Engineer: Which surface of the target does the binder cover? The target is a virion structural protein from Aurunvirus, and the binder is a 71-residue minibinder.

Target sequence: MSIYPVNKFKSSIHPAISISASSPTVIWDDAEVDGVNSYGLVTSLICSNKTSTPRKYSLILEKNTTSGTNSAFLLYEVTIPANTAFEVIQGNKFVLKDGDRLKAYSDAVAGTTAGVVDVTISYVVHIPPSA

Starting binder: SREALERIIRYIRRLLRRAKSPRDREFLAFLLKKYLRVRKRGEESKFRRIRVRFRPILQRVRRDVEEEHHQ

Predicted structure:
């Protein structure tokens, strides 16, 4: 049995996320789960709109079980105002477990194919004491 | 490589069939699920990372299973 729980504080940056709903950017995946009964707790998820017009942003939680993959929108086409950032975590933290992925995409500025929303995610990986 | 991934999956399944300790069985099931997801998603680049991370623990579990087999 481990004497102490372990908390690993991590972040990652995902510039210019996908503009394709069918191929969203993976912003967190289960490779971050470092042990049995470990989980991730998302503490901050900042989305920055780098354009001079509003952008729509979508966030998907994917769960992967032995029987199949289930996904649900945590946010669907939420508006980020022009030239500003939006914090997704406003008191309700997301718990991520082994097999989960967070995916994100935005719309595009008309006439472009470049991603225009940047995402930064901060999270804690909690490893409970071993039994 | 794909071949190494299939070998480790078969090996973990073999250990899981023989393991009696609940702690060891829980770990083997956890690790098996991780490798199966790597295979399903085609993300072989993660295979080495997982193997390095859990190799010491897997070796300890193997020794536990070998001791149980002698009993």

Analyst: The site in question is mostly loops, including the target's D29 to V36, D98, G99 and both chain ends, beside strand residues such as N64 and R101. All the structures and binding effects we discuss are computed, and none is measured.

Engineer: The starting binder is our first working design. Is a variant with K40Y in helix 2, E43Y in the following loop and R53A in helix 3 a stronger binder?

Analyst: No, it's predicted to be weaker. Three charged side chains become neutral, but neither design settles into a reliable position on the target, so contacts can't explain the decline.

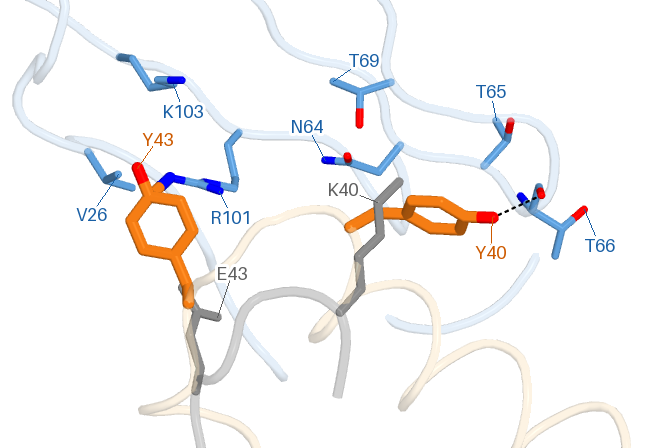
Binder substitutions E43Y and K40Y near target N64, T65 and R101, with old side chains gray, new ones orange and target residues blue. Each close-up shows one of several predicted models, with close polar atoms joined by dashes; some don't hold up in repeat predictions, and the text doesn't count them.

Engineer: Does the variant with R23L in helix 2 and R49Y in helix 3 retain less affinity than the working design?

Analyst: Yes, it's predicted to retain less. Trading these arginines for more hydrophobic side chains leaves the binder's placement uncertain, and the cause unclear.

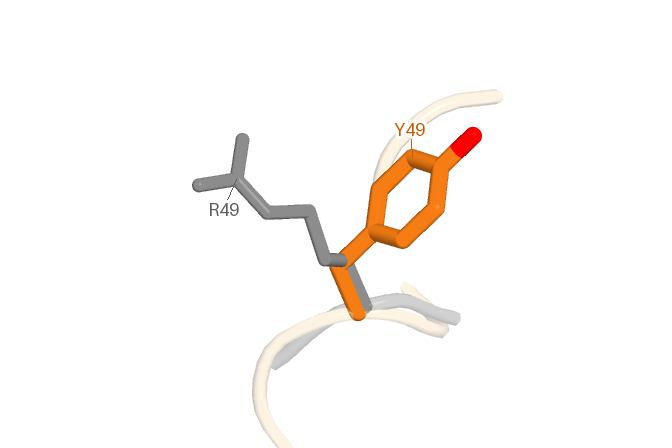
Binder substitution R49Y, with the old binder laid onto the new pose and no target residue close enough to draw.

Engineer: Can you tell me whether R23W, E26M and R41D, all in helix 2, damage the interface?

Analyst: No, predicted binding likely stays about level, though there is still no dependable interface to inspect. We keep the starting design.

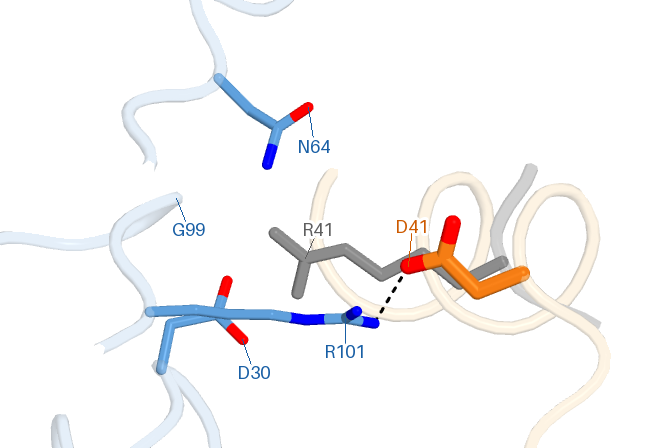
Binder substitution R41D with target D30, N64, G99 and R101.

Engineer: Sort K46Y with F54H, both in helix 3, into one of three bins: stronger binder, weaker binder or no change.

Analyst: Stronger binder, by a large predicted margin, and a well-defined complex appears. Binder Y46 lies against target D29, D30 and A31 and hydrogen-bonds to D30, while binder H54 grazes target V33 and D34. Tyrosine plausibly suits this loop by offering both a broad ring and a hydrogen-bond donor, but neither substitution is tested alone. Both enter the working design.

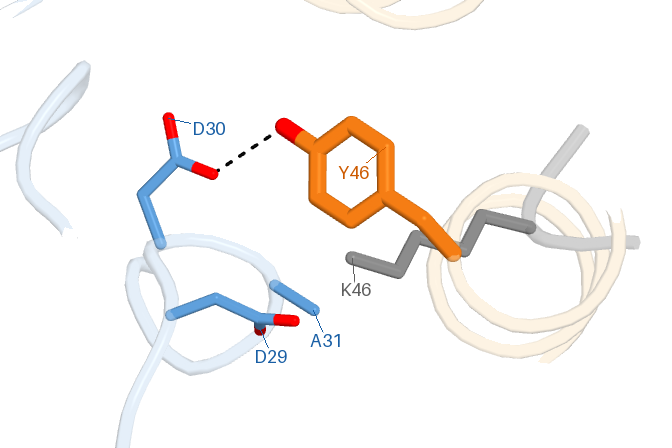
Binder substitution K46Y with target D29, D30 and A31.

Engineer: Does the variant with I57R and E67A, in helix 3, outperform this working design?

Analyst: No, it's predicted to underperform badly, and its placement becomes uncertain. Neither original residue has a consistent target contact, so the contacts don't account for it.

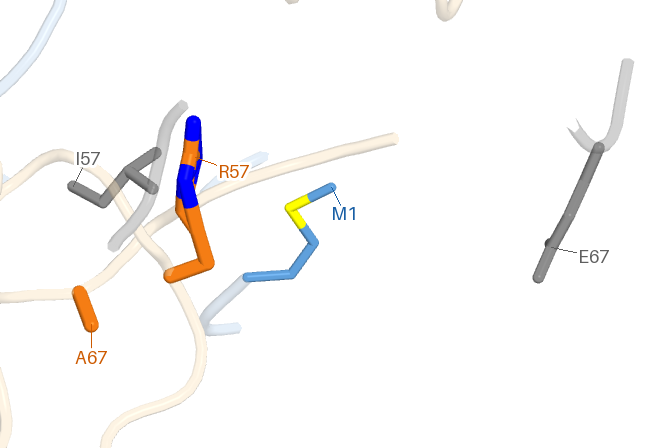
Binder substitutions I57R and E67A, laid onto the earlier design's pose, with target M1.

Engineer: Is the variant with R23L in helix 2 and I50F in helix 3 a stronger binder?

Analyst: No, it's predicted to be far weaker. Binder R23 rests against target M1 and binder I50 against target A31, whereas the variant has no reliable docking. Phenylalanine may be too bulky against the loop, or leucine too short to reach the chain end.

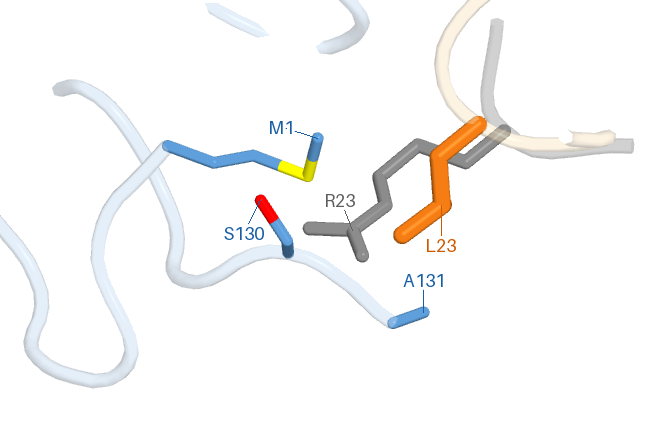
Binder substitution R23L with target M1, S130 and A131.

Engineer: Does the variant with F27W in helix 2, plus R53N and I57R in helix 3, retain less affinity?

Analyst: Yes, far less in the prediction, with no settled complex. In the working design, binder R53 forms salt bridges with target E32 and D34 and hydrogen-bonds to the A31 backbone. Binder F27 only brushes target D34 and V36, and binder I57 has no lasting contact. Losing those salt bridges could hurt, but this variant alone can't assign blame.

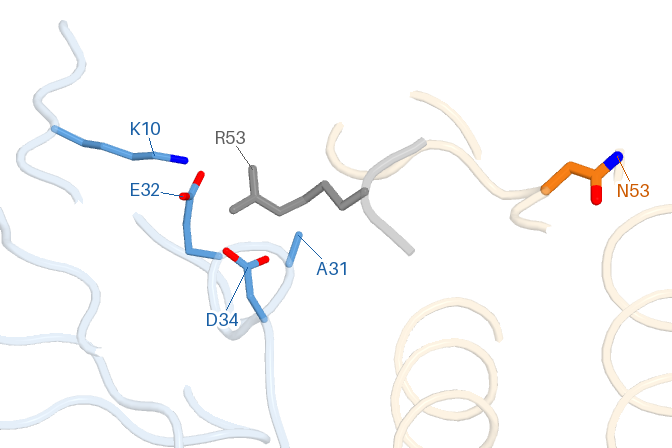
Binder substitution R53N, laid onto the earlier design's pose, with target K10, A31, E32 and D34.

Engineer: Would F27W and R53N damage the interface when joined by Q59E in helix 3?

Analyst: No, they likely benefit predicted binding, and all three are carried forward. The larger ring of binder W27 sits against target G35 and V36. Binder N53 gives up the salt bridges but keeps the bond to the target's A31 backbone, and removes a positive charge near target K8 and K10. Binder position 59 has no steady contact either way.

Elsewhere, binder K34 gains a salt bridge to target D30 and replaces binder F30 in packing against target D98, while binder I57 meets target D34. So F27W and R53N alone don't explain the previous loss; the difference lies at position 57, 59 or both.

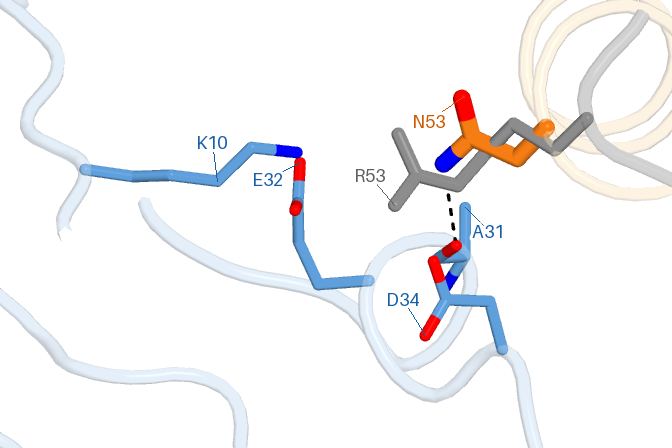
Binder substitution R53N with target K10, A31, E32 and D34.

Engineer: Which bin takes F30R in helix 2 with Y46R and R49M in helix 3: stronger, weaker or no change?

Analyst: Weaker, by a large computed margin, and the binder loses its defined position. Binder F30 normally covers target V33 through V36, binder Y46 covers target D29 through A31, and binder R49 pairs with target D29 and E32. Removing both rings and those salt bridges probably strips too much from one loop.

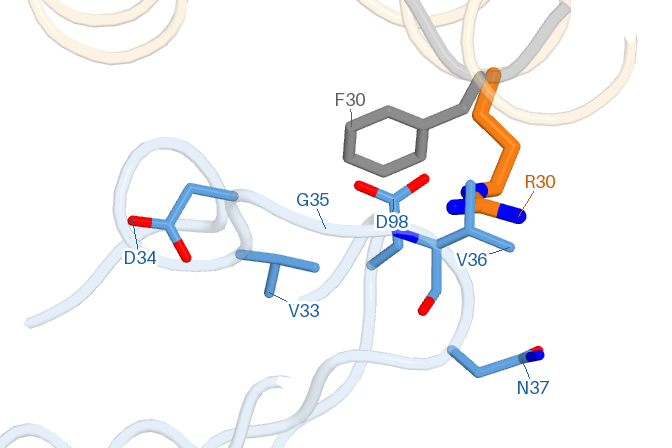
Binder substitution F30R, laid onto the earlier design's pose, with target V33 through N37 and D98.

Engineer: Does the variant with Y11R in helix 1, plus E26K and K33N in helix 2, outperform the working design?

Analyst: No, it's predicted to underperform. Binder E26 packs against target V36, which the lysine only skims, and K33N removes a salt bridge to target D98. Either could contribute. Binder position 11 makes no regular contact, though an effect on the fold is possible.

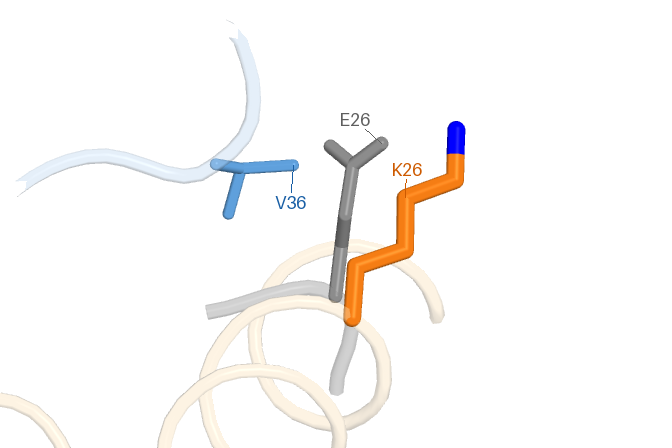
Binder substitution E26K with target V36.

Engineer: Is E26K with K33Y and the loop substitution E43R a stronger binder?

Analyst: No, it's modelled as much weaker, with no trustworthy placement. The replaced residues contact target V36, D98 and R101, respectively. E43R turns a salt-bridge partner of target R101 into a like charge, which may add repulsion to any cost of E26K.

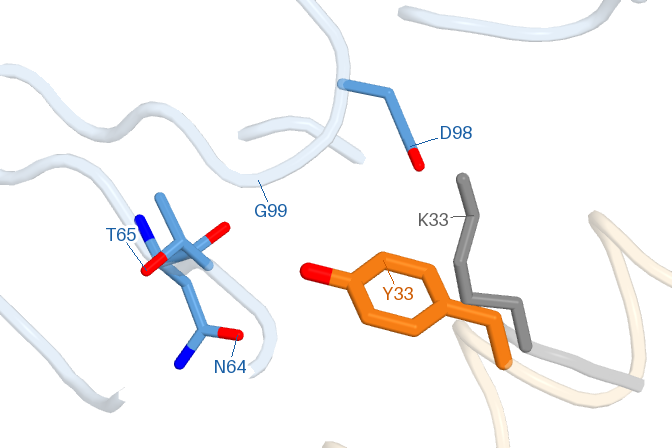
Binder substitution K33Y, laid onto the earlier design's pose, with target N64, T65, D98 and G99.

Engineer: Does the variant with I57R and D64E, in helix 3, retain less affinity?

Analyst: No, it's expected to retain about the same. Binder R57 replaces packing against target D34 with a salt bridge, and binder E64 grazes target M1. Binder W27 leaves target G35 and V36 to hydrogen-bond with D34, while binder K33 loses its bridge to target D98. Gains and losses may cancel, and the working design stays.

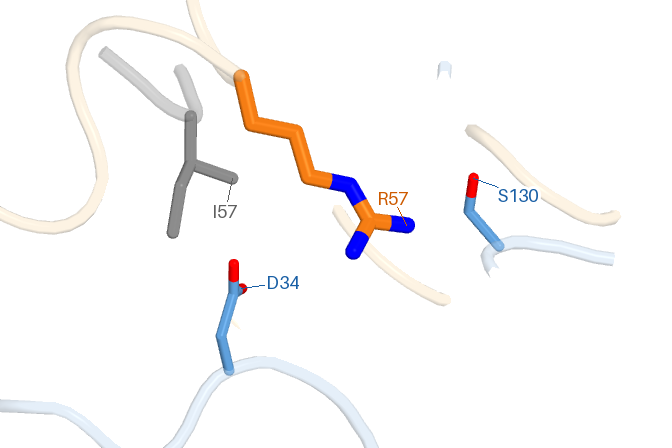
Binder substitution I57R with target D34 and S130.

Engineer: Can you tell me whether I12T in helix 1 and V52A in helix 3 damage the interface?

Analyst: Yes, predicted binding likely suffers. Neither position holds a target contact before or after, so contacts don't explain it. Smaller, less hydrophobic side chains might loosen the binder's own fold.

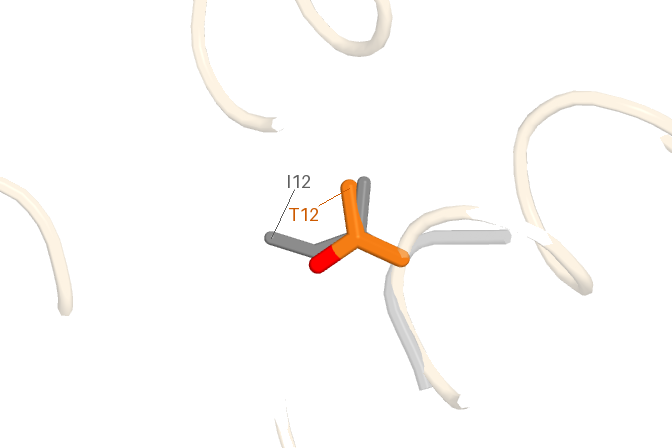
Binder substitution I12T, with no target residue close enough to draw.

Engineer: Sort E26Q and K34R in helix 2, with E43M in the loop: stronger, weaker or no change?

Analyst: Much weaker in the prediction, without a clear docking position. Binder K34 hydrogen-bonds to the target backbone at D30 and V33 and forms salt bridges with D30 and D98. Arginine keeps the charge, but its broad tip may not fit that arrangement. The other substitutions replace partners of target V36 and R101, so the blame could be shared.

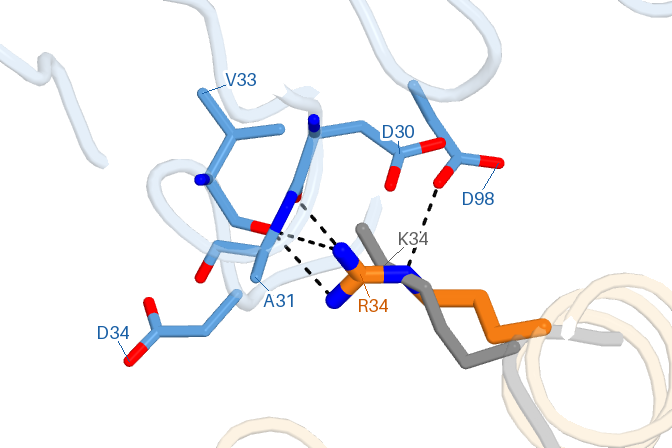
Binder substitution K34R with target D30, A31, V33, D34 and D98.

Engineer: Does the variant with F30A, K33N and E43D outperform the working design?

Analyst: No, they're predicted to perform alike, so it isn't kept. Binder A30 touches only target G35, while binder N33 and D43 lack the old salt bridges to target D98 and R101. Those contacts seem dispensable here, though a new bond from binder H54 to the target's A31 backbone may compensate.

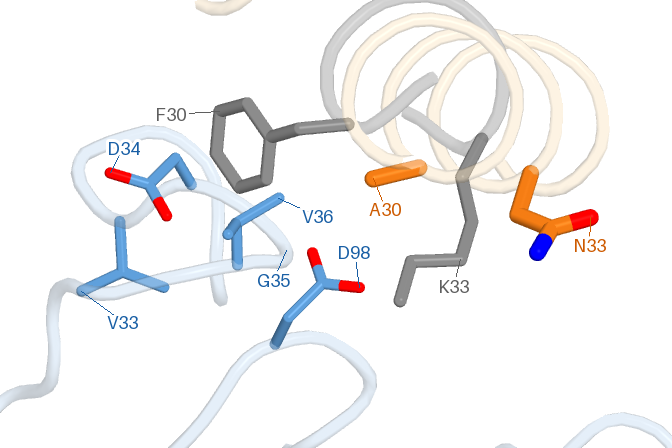
Binder substitutions F30A and K33N with target V33 through V36 and D98.

Engineer: Is E43W in the loop, with R49D and N53T in helix 3, a stronger binder?

Analyst: No, it's predicted to be far weaker and can't be placed reliably. R49D puts a negative charge where arginine pairs with target D29 and E32, making repulsion a reasonable suspect. The variant also replaces the asparagine bonded to target A31 and the glutamate paired with target R101.

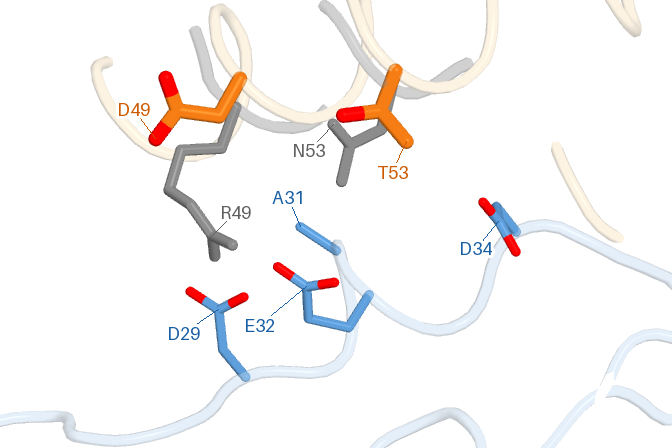
Binder substitutions R49D and N53T, laid onto the earlier design's pose, with target D29, A31, E32 and D34.

Engineer: Does the variant with K40S in helix 2, plus E43D and I57R, retain less affinity?

Analyst: No, it's predicted to hold more, and it becomes the working design. Binder S40 drops the lysine's glancing contacts around target N64, against which binder R37 now packs. Binder R57 forms a salt bridge with target D34, and binder W27 again shifts to hydrogen-bond there. Binder D43 loses the bridge to target R101 and sits near the like-charged target D29.

Since I57R and E43D each appear in a variant with no net change, the gain may come from K40S or from the combination.

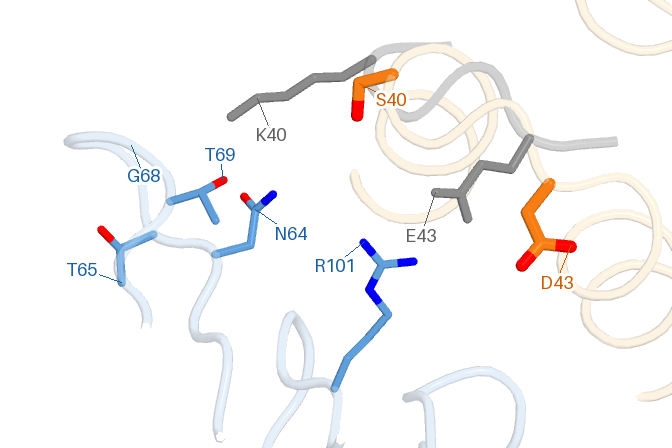
Binder substitutions K40S and E43D with target N64, T65, G68, T69 and R101.

Engineer: Would Y11R and F30A, with H69N in helix 3, damage this interface?

Analyst: No, modelled binding likely holds, though the variant isn't adopted. Binder F30 covers target V33 through V36 and D98, whereas alanine just brushes G35 and V36. Binder R41 and N53 also lose polar contacts, and positions 11 and 69 stay out of steady contact. The contacts don't explain why this costs so little.

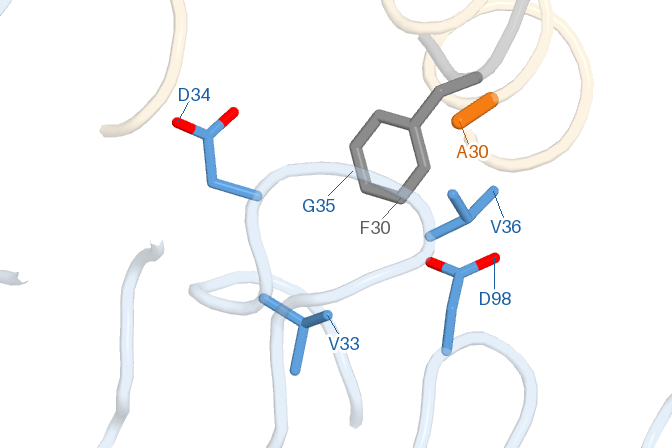
Binder substitution F30A with target V33 through V36 and D98.

Engineer: Which bin takes A29T in helix 2 with F30A and D64E: stronger, weaker or no change?

Analyst: No change is predicted, so the working design stays. Binder positions 29 and 64 have no persistent target contact before or after. Binder A30 only skims target G35, V36 and D98, and binder N53 loses its bond to target A31. Again the phenylalanine ring seems optional.

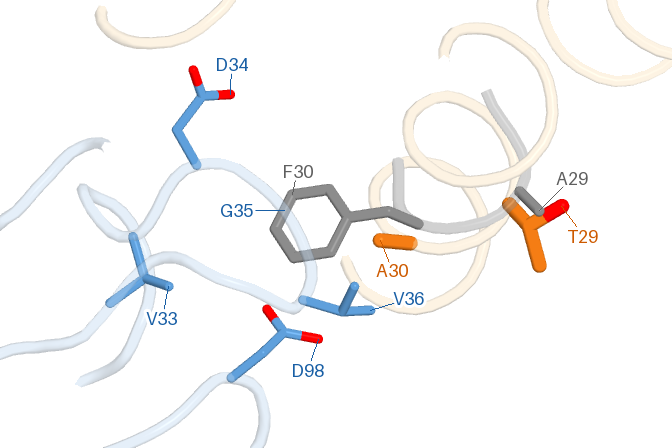
Binder substitutions F30A and A29T with target V33 through V36 and D98.

Engineer: Which design is best overall?

Analyst: The one carrying F27W, K40S, E43D, K46Y, R53N, F54H, I57R and Q59E. It's predicted to bind far better than the start, with a confidently modelled interface.

Final binder: SREALERIIRYIRRLLRRAKSPRDREWLAFLLKKYLRVRSRGDESYFRRIRVNHRPRLERVRRDVEEEHHQ

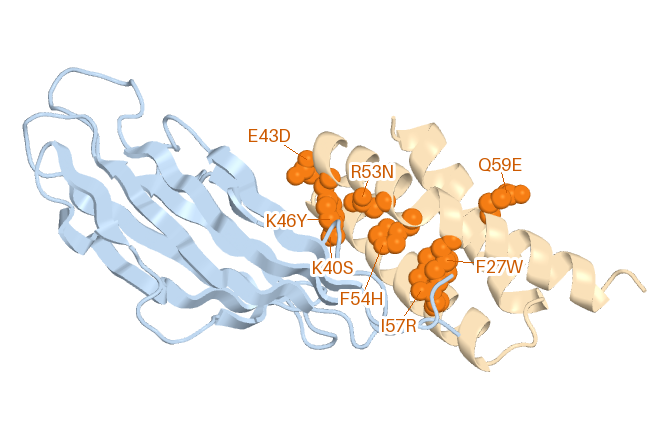
The whole final complex, with the target pale blue, the binder pale orange and side chains that differ from the start as orange spheres.

Engineer: What does this target want from a binder?

Analyst: The predictions favor positive charges and hydrogen-bond donors on helices 2 and 3, facing the target's acidic loops. Binder K34, R37 and R41 surround target D30, with the first two also reaching target D98. Binder R49 pairs with target D29, and binder R57 and W27 engage target D34. Context matters, since I57R appears in large losses as well as a gain.

They also favor tyrosine at binder position 46 together with histidine at 54, the pair that brings a defined complex. Binder I50 supplies aliphatic packing against target A31, and the neutral binder N53 bonds to that residue's backbone. Binder position 30 tolerates alanine despite its broad contact.

The predictions argue against adding positive charge indiscriminately, since variants containing E26K, E43R, or F30R with Y46R all lose ground. They also discourage replacing binder K34 or R49, enlarging I50, or trimming I12 and V52 together. Each warning comes from combined substitutions, so the safest reading is to preserve the charge pairing and close fit around target D29 to D34.